# An antibody Fv against an Xre/MbcA/ParS-like antitoxin

The target is an antitoxin Xre/MbcA/ParS-like toxin-binding domain-containing protein from Alphaproteobacteria: MTLGRVLRDPPSPCGRQWASPPRSSQQWKRRSEVYELAFDLLGGARPAAHFLGAHDAAFPGTLLSVAMGSAHGQLMVSKLVRRLASQSI

The starting Fv: VH: QVQLKQSGPGLVAPSQSLSITCTVSGFSLTNANTSWVRQPPGKGLEWLGVIMQYFIERYNSALKSRLTISKDNSKSQVFLKMNSLQSEDTARYYCASKIVSQGGIKYWGQGTSVTVSA VL: DVLMTQSPLSLPVSLGDQASISCRSSQSVVDSNGNNLLEWYLQKPGQSPKLLIYKASNRASGVPNRFSGSGSGTDFTLKISRVEAEDLGVYYCFQSLGKTATFGGGTKLEIK

The two are predicted to dock like this:
Amino acid sequence: MTLGRVLRDPPSPCGRQWASPPRSSQQWKRRSEVYELAFDLLGGARPAAHFLGAHDAAFPGTLLSVAMGSAHGQLMVSKLVRRLASQSI
Amino acid sequence: QVQLKQSGPGLVAPSQSLSITCTVSGFSLTNANTSWVRQPPGKGLEWLGVIMQYFIERYNSALKSRLTISKDNSKSQVFLKMNSLQSEDTARYYCASKIVSQGGIKYWGQGTSVTVSA
Amino acid sequence: DVLMTQSPLSLPVSLGDQASISCRSSQSVVDSNGNNLLEWYLQKPGQSPKLLIYKASNRASGVPNRFSGSGSGTDFTLKISRVEAEDLGVYYCFQSLGKTATFGGGTKLEIK
Repeated sequence: MTLGRVLRDPPSPCGRQWASPPRSSQQWKRRSEVYELAFDLLGGARPAAHFLGAHDAAFPGTLLSVAMGSAHGQLMVSKLVRRLASQSI
Repeated sequence: QVQLKQSGPGLVAPSQSLSITCTVSGFSLTNANTSWVRQPPGKGLEWLGVIMQYFIERYNSALKSRLTISKDNSKSQVFLKMNSLQSEDTARYYCASKIVSQGGIKYWGQGTSVTVSA
Repeated sequence: DVLMTQSPLSLPVSLGDQASISCRSSQSVVDSNGNNLLEWYLQKPGQSPKLLIYKASNRASGVPNRFSGSGSGTDFTLKISRVEAEDLGVYYCFQSLGKTATFGGGTKLEIK
């Protein structure tokens, strides 16, 4: 065993089961990307959270869950936020 | 058939807050952008801000620090809150909605006359 | 915020005259699709504003064809071909491109 376990994926953070399993690295990346996009285009944290927590009849579940679930979902939610951000007031 | 009905107090003490509720009927707020607009006596229209689809908020830059616009889609209500009112905030306050598939702001409330005095 | 400048501030007319109202924006109001996000409103005394024109040149439902809008980019004009008594009031241009929207200062159309 090396002292490098902090810098590497250690065999057992799994000695502790107090929450849902960690999300995949792909889901984590899609979450970060769609939040940053919504934050930038909608003007801050509050409108971004409202947008991503909303439901749309075209999608199963929240916009965040759709964007995290697949690359296609992320593309669709990203197109939606860009369309909304470009609309007139 | 479309109506925007406004409620809220008409007299406000200086430094106090204004709260106005706009209740809409005849369309869904999920399909609309609802703006607040004010008009001081004898003066022109001033756009204050908007709440849009997916709760997008935009504000007049000069007033942003004092304004909060929010809505409850299920109750068909849009809210204006404005803090720290002074005499120059005396105006008629309108809510006004654009259905996003249509052009322009077609539907206007009756306005709420707000006077700020000691 | 985009500054909207209307001229004239007051426009006295006789009934039956043509009226022309100018609106100039401090920045282009053209969106990424090529639309001019410029609207015209009429406010009659004691009434809420009413939409006349959207996207610079499209008449709203129920607006008579004597009203026409034109222009692009930063310069816009509203024309009334034959002014009627019901046309009297204050006209406002309005831009809605970007993060904020702005009314012009208004033009009062009144009888000479």

Numbering is sequential along each chain. Antibody residues are labelled heavy or light, and all others are the target's. Everything said here about structure and binding comes from computation rather than measurement.

The site combines a largely helical surface, including L42, H50, F51 and L84, with the C-terminal tail, Q87 to I89. In the starting model, CDR-H2 covers the helical surface with heavy Y54, F55 and I56. The target's I89 sits among heavy W47 and V50 and light S96 and A101, while heavy K98 hydrogen-bonds to the tail.

## The light chain beside the tail

With L to Y at light position 37, in CDR-L1, predicted binding strength grows. Both side chains lie against S88, so the contacts do not explain the gain. This mutant becomes the running best, and the tyrosine is carried forward.

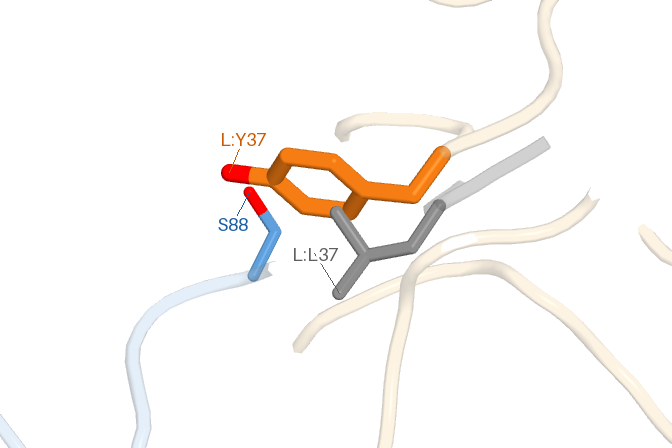
L to Y at light position 37 beside S88, with the old side chain gray, the new one orange and the target blue. In every panel, a dashed line is a polar contact in that particular model; the description keeps to bonds found in a majority of the models.

The combination of S to T at light position 96 and A to M at light position 101 is predicted to reduce affinity sharply. In the running best, these CDR-L3 residues meet I89, the serine through a backbone hydrogen bond and the alanine through packing. The mutant cannot be placed reliably on the target. Crowding is plausible, but either mutation could be responsible.

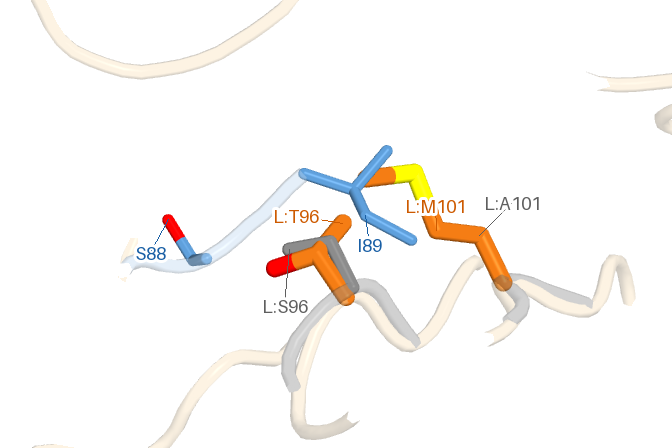
S to T at light position 96 and A to M at light position 101, overlaid on the earlier pose near S88 and I89.

Changing D to R at light position 31 leaves the modelled hold neither tighter nor looser. The aspartate has no stable partner, whereas arginine reaches S86 and hydrogen-bonds to its backbone. The added contact brings no evident benefit, and aspartate stays.

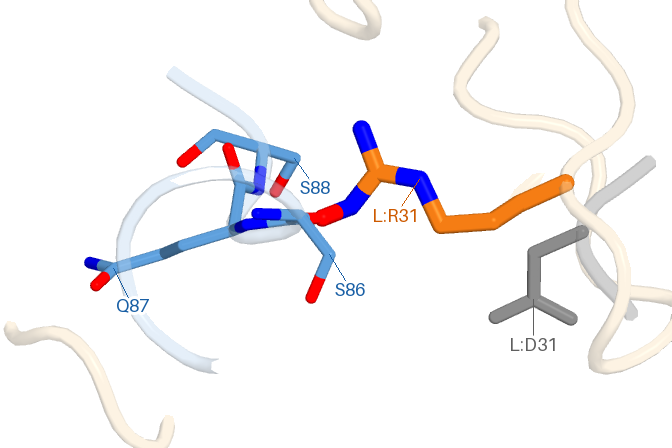
D to R at light position 31, with S86, Q87 and S88.

## CDR-H2 and CDR-H1

For F to S at heavy position 55, predicted binding strength persists. The ring rests against H50, which serine only grazes, so this packing seems dispensable here.

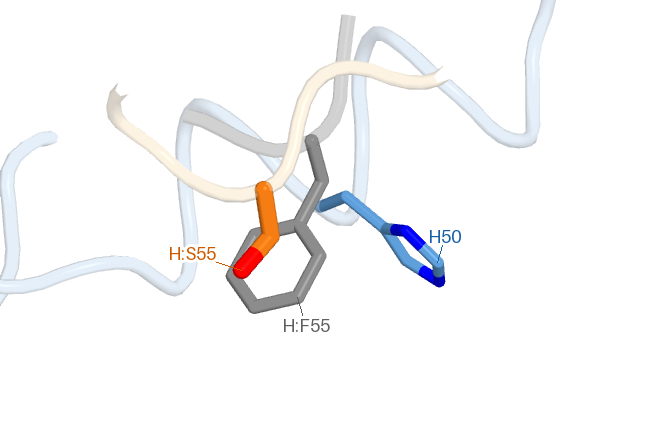
F to S at heavy position 55, next to H50.

N to D at heavy position 33 is computed to be affinity-neutral. The asparagine only brushes the tail in the running best, and aspartate makes no lasting contact. Heavy R58 gains a hydrogen bond to the L84 backbone and packing against I89, while light A101 loses its contact with I89, so the shifts may cancel.

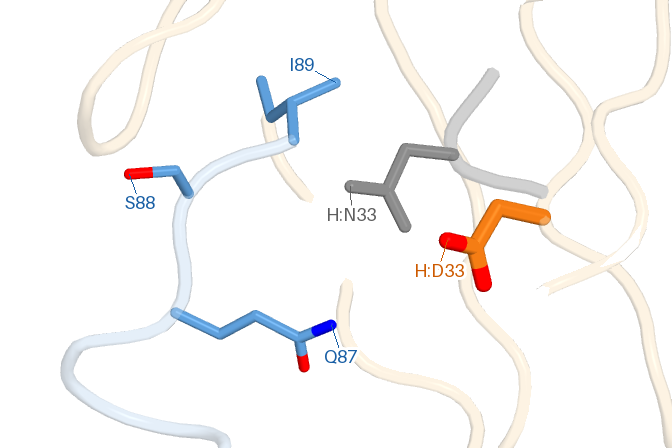
N to D at heavy position 33, with Q87, S88 and I89.

## CDR-L3 around I89

Mutating A to F at light position 101 makes the predicted hold far looser. Alanine's methyl group sits directly against I89, and with a phenyl ring added, no dependable complex emerges. Since this mutation stands alone, it suggests there is little spare room beside the isoleucine.

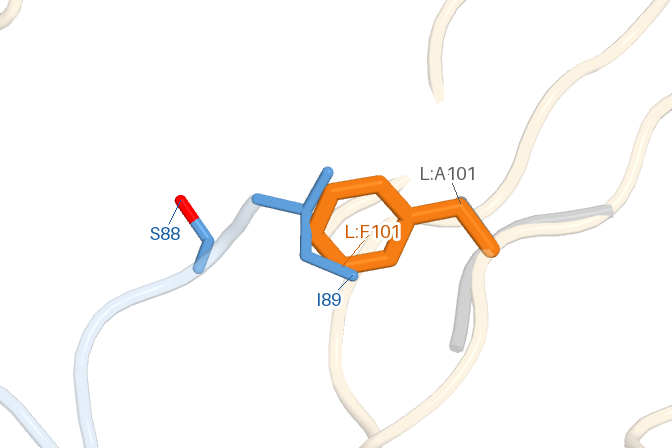
A to F at light position 101, overlaid on the earlier pose near S88 and I89.

With K to R at light position 99, computed binding strength holds steady. Lysine skims I89, and arginine also skims L41, L42 and G43, keeping the positive charge without forming anything firm.

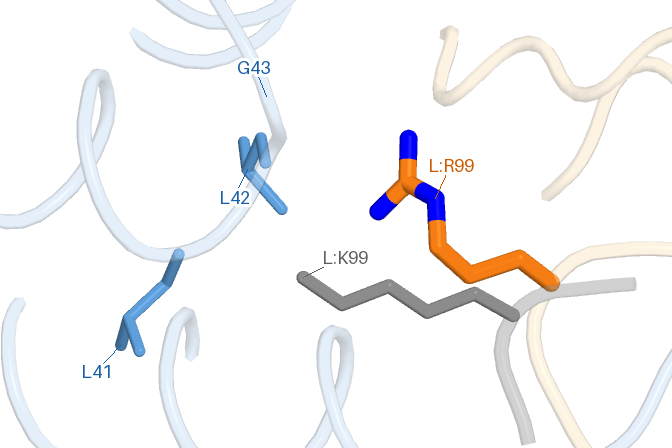
K to R at light position 99, near L41, L42 and G43.

## The helical surface and the flanks of the tail

Together, Y to H at heavy position 54 and R to L at heavy position 58 lower the predicted affinity. Tyrosine lies against F51, A54, L63, L80 and L84 and hydrogen-bonds to D56, while the smaller, more polar histidine keeps only L84. At heavy position 58, leucine trades arginine's glancing contacts for packing against I89. Poorer coverage of the hydrophobic patch may contribute, but the two effects cannot be separated.

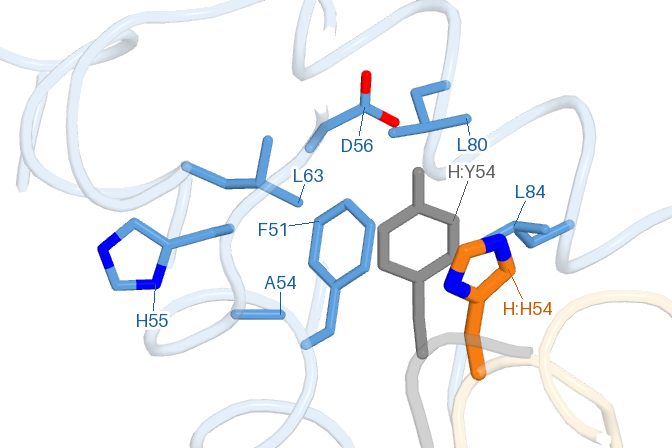
Y to H at heavy position 54, with F51, A54, D56, L63, L80 and L84.

Pairing Y to E at light position 37 with K to Y at light position 99 leaves the expected hold about the same. Glutamate keeps the packing against S88 and adds a hydrogen bond to it, so a ring does not seem essential there. The new tyrosine bonds to the L42 backbone, where lysine only grazed I89, and heavy F55 loses H50.

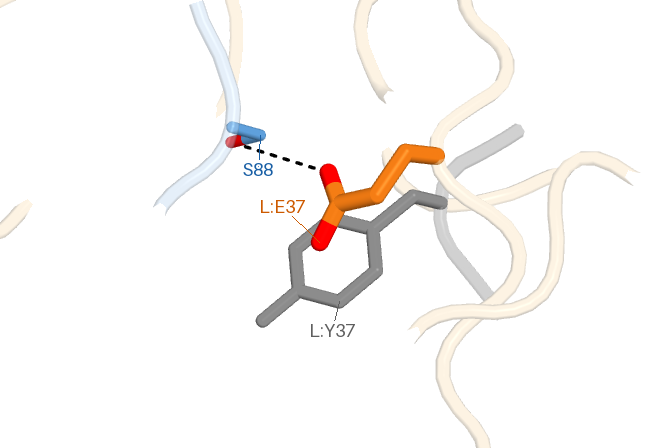
Y to E at light position 37, beside S88.

For Y to R at heavy position 54 with S to W at light position 96, modelled binding strength is maintained. Arginine, like histidine, retains only L84. Tryptophan replaces the serine's backbone bond with packing against S88 and I89. Heavy N33 and M52 engage the tail as light Y37 and A101 release it. These new contacts may offset the loss on the helical surface.

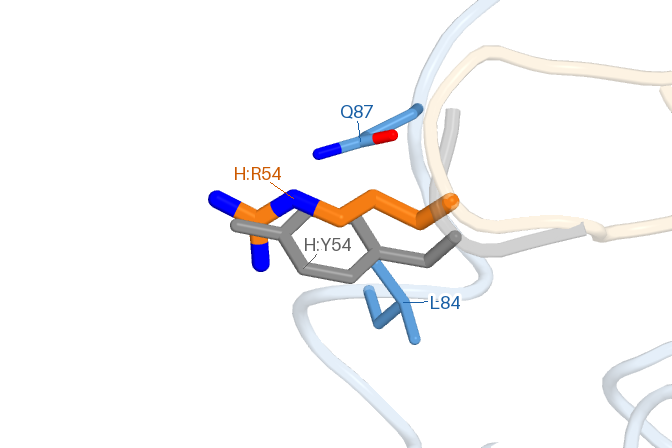
Y to R at heavy position 54 near L84 and Q87, with the old binder overlaid on the new pose.

A to N at light position 101 is predicted to be affinity-reducing. Asparagine still touches I89, and heavy R58 and K98 even gain contacts. A larger, polar amide is probably a poorer neighbor for isoleucine than a methyl group, though it costs less than phenylalanine does.

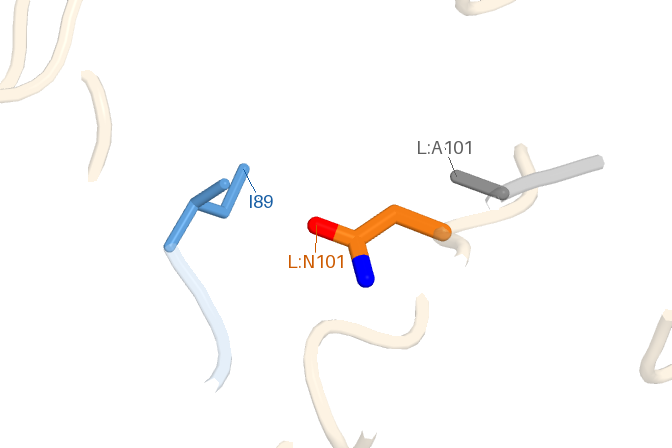
A to N at light position 101, against I89.

Changing Y to F at light position 37 and G to A at light position 98 neither tightens nor loosens the computed hold. The ring stays on S88 without its hydroxyl, and alanine, like glycine, hardly reaches I89. Heavy E57 picks up a hydrogen bond to H50, with no net gain.

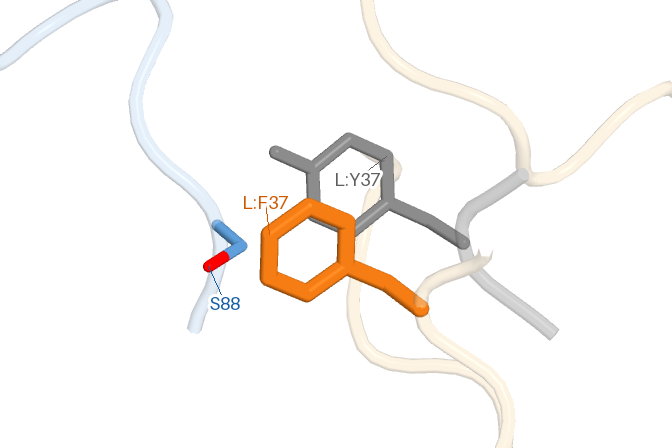
Y to F at light position 37, beside S88.

With Y to F at heavy position 54 and Q to N at heavy position 102, predicted binding strength grows greatly. Phenylalanine keeps F51, A54 and L84, gives up D56, L63 and L80, and adds H50. Heavy F55 now meets R46, and heavy N33 bonds to the S88 backbone. Neither side chain at heavy position 102 has a stable target contact. The likelier explanation is that the ring, with no hydroxyl to satisfy, settles better on the helical surface, although no mutant isolates this. Both mutations join the running best.

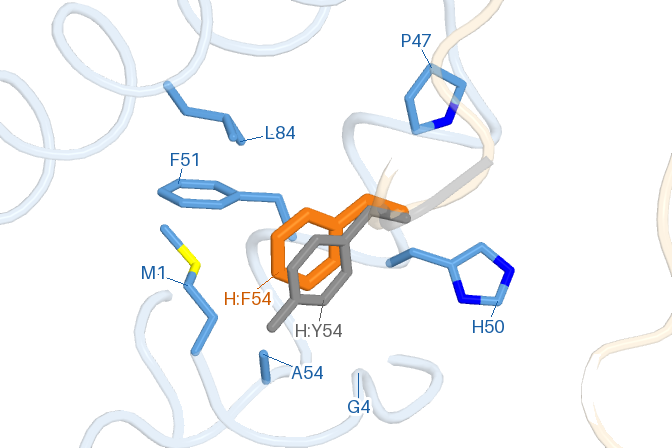
Y to F at heavy position 54 near H50, F51, A54 and L84, with the old binder overlaid on the new pose.

## Around S88

Y to W at light position 37 comes out neutral for predicted affinity. The larger indole lies against S88 as tyrosine does and finds no further partner, so tyrosine stays.

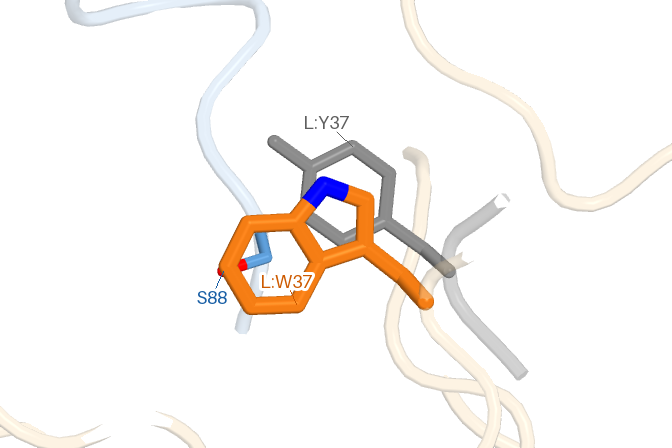
Y to W at light position 37, beside S88.

Combining K to Y at heavy position 98 with L to I at light position 97 loosens the modelled hold severely. The CDR-H3 lysine hydrogen-bonds to S88 and the I89 backbone, and its charge should suit the chain's terminal carboxylate. Tyrosine keeps no steady contact, while light position 97 merely moves its faint contact from S86 to S88. The pose shifts, taking heavy F54 from H50 toward D56, L63 and L80. Losing the lysine is the probable cause, though it is not tested alone.

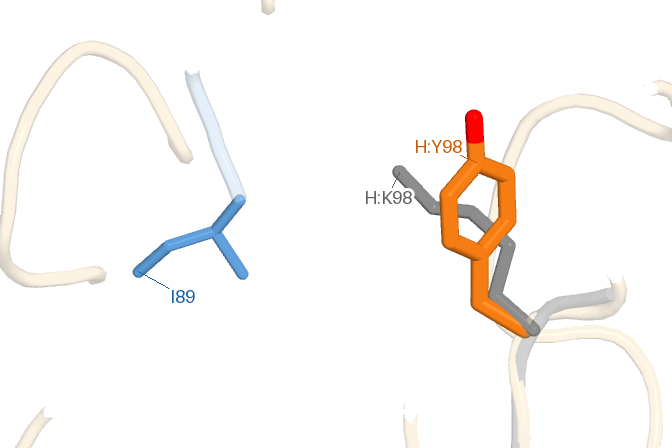
K to Y at heavy position 98 near I89, with the old binder overlaid on the new pose.

## The heavy loops and the I89 pocket

For N to S at heavy position 33 with F to L at heavy position 54, expected binding strength shrinks drastically. In the running best, the asparagine bonds to the S88 backbone and the ring spans H50, F51, A54 and L84. Smaller side chains might weaken both attachments, but the mutant's placement is too uncertain to tell.

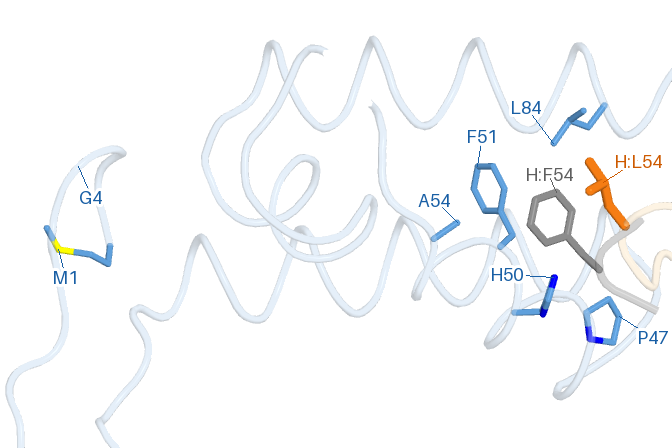
F to L at heavy position 54, with H50, F51, A54 and L84.

R to V at heavy position 58 with A to F at light position 101 is predicted to be strongly affinity-reducing. The arginine only brushes L41, L42, A85 and I89, whereas the alanine sits against I89. The mutant has no trustworthy pose. Phenylalanine at light position 101 fares similarly on its own, so it may suffice to explain the loss.

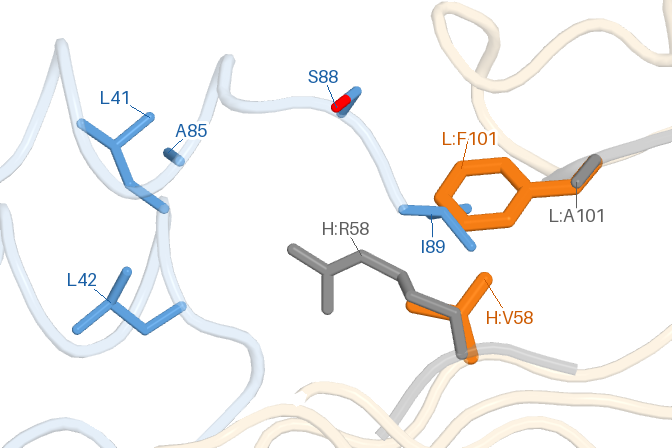
R to V at heavy position 58 and A to F at light position 101, overlaid on the earlier pose near L41, L42, A85, S88 and I89.

## The whole interface

The best design carries L to Y at light position 37, Y to F at heavy position 54 and Q to N at heavy position 102. It is predicted to bind far better than the start, with moderate confidence in the modelled interface.

Its sequence: VH: QVQLKQSGPGLVAPSQSLSITCTVSGFSLTNANTSWVRQPPGKGLEWLGVIMQFFIERYNSALKSRLTISKDNSKSQVFLKMNSLQSEDTARYYCASKIVSNGGIKYWGQGTSVTVSA VL: DVLMTQSPLSLPVSLGDQASISCRSSQSVVDSNGNNYLEWYLQKPGQSPKLLIYKASNRASGVPNRFSGSGSGTDFTLKISRVEAEDLGVYYCFQSLGKTATFGGGTKLEIK

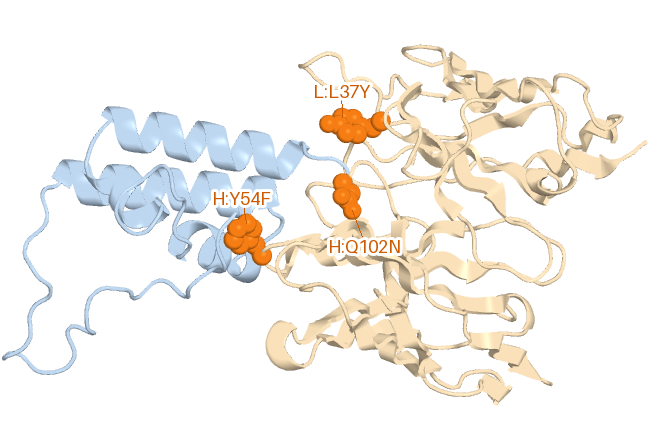
The final complex, with the target pale blue, the binder pale orange and the mutated side chains as orange spheres.

The predictions favor a binder that holds both the helical surface and the tail. On the helices, they favor phenylalanine at heavy position 54, tested alongside heavy N102, with hydrophobic heavy I56 nearby. At the tail, they favor hydrogen bonds from heavy K98, heavy N33 and the light S96 backbone, and a nonpolar pocket for I89 formed by heavy W47, heavy V50 and a small light A101. Beside S88, tyrosine does better than leucine at light position 37, and tryptophan does about as well, as do phenylalanine and glutamate in double mutants.

The clearest thing to avoid is a bulky or polar replacement for light A101. Replacing heavy K98, or putting histidine or leucine at heavy position 54, also looks risky, though that evidence comes from paired mutations. Extra contacts at the rim, from light positions 31 and 99, bring no predicted gain.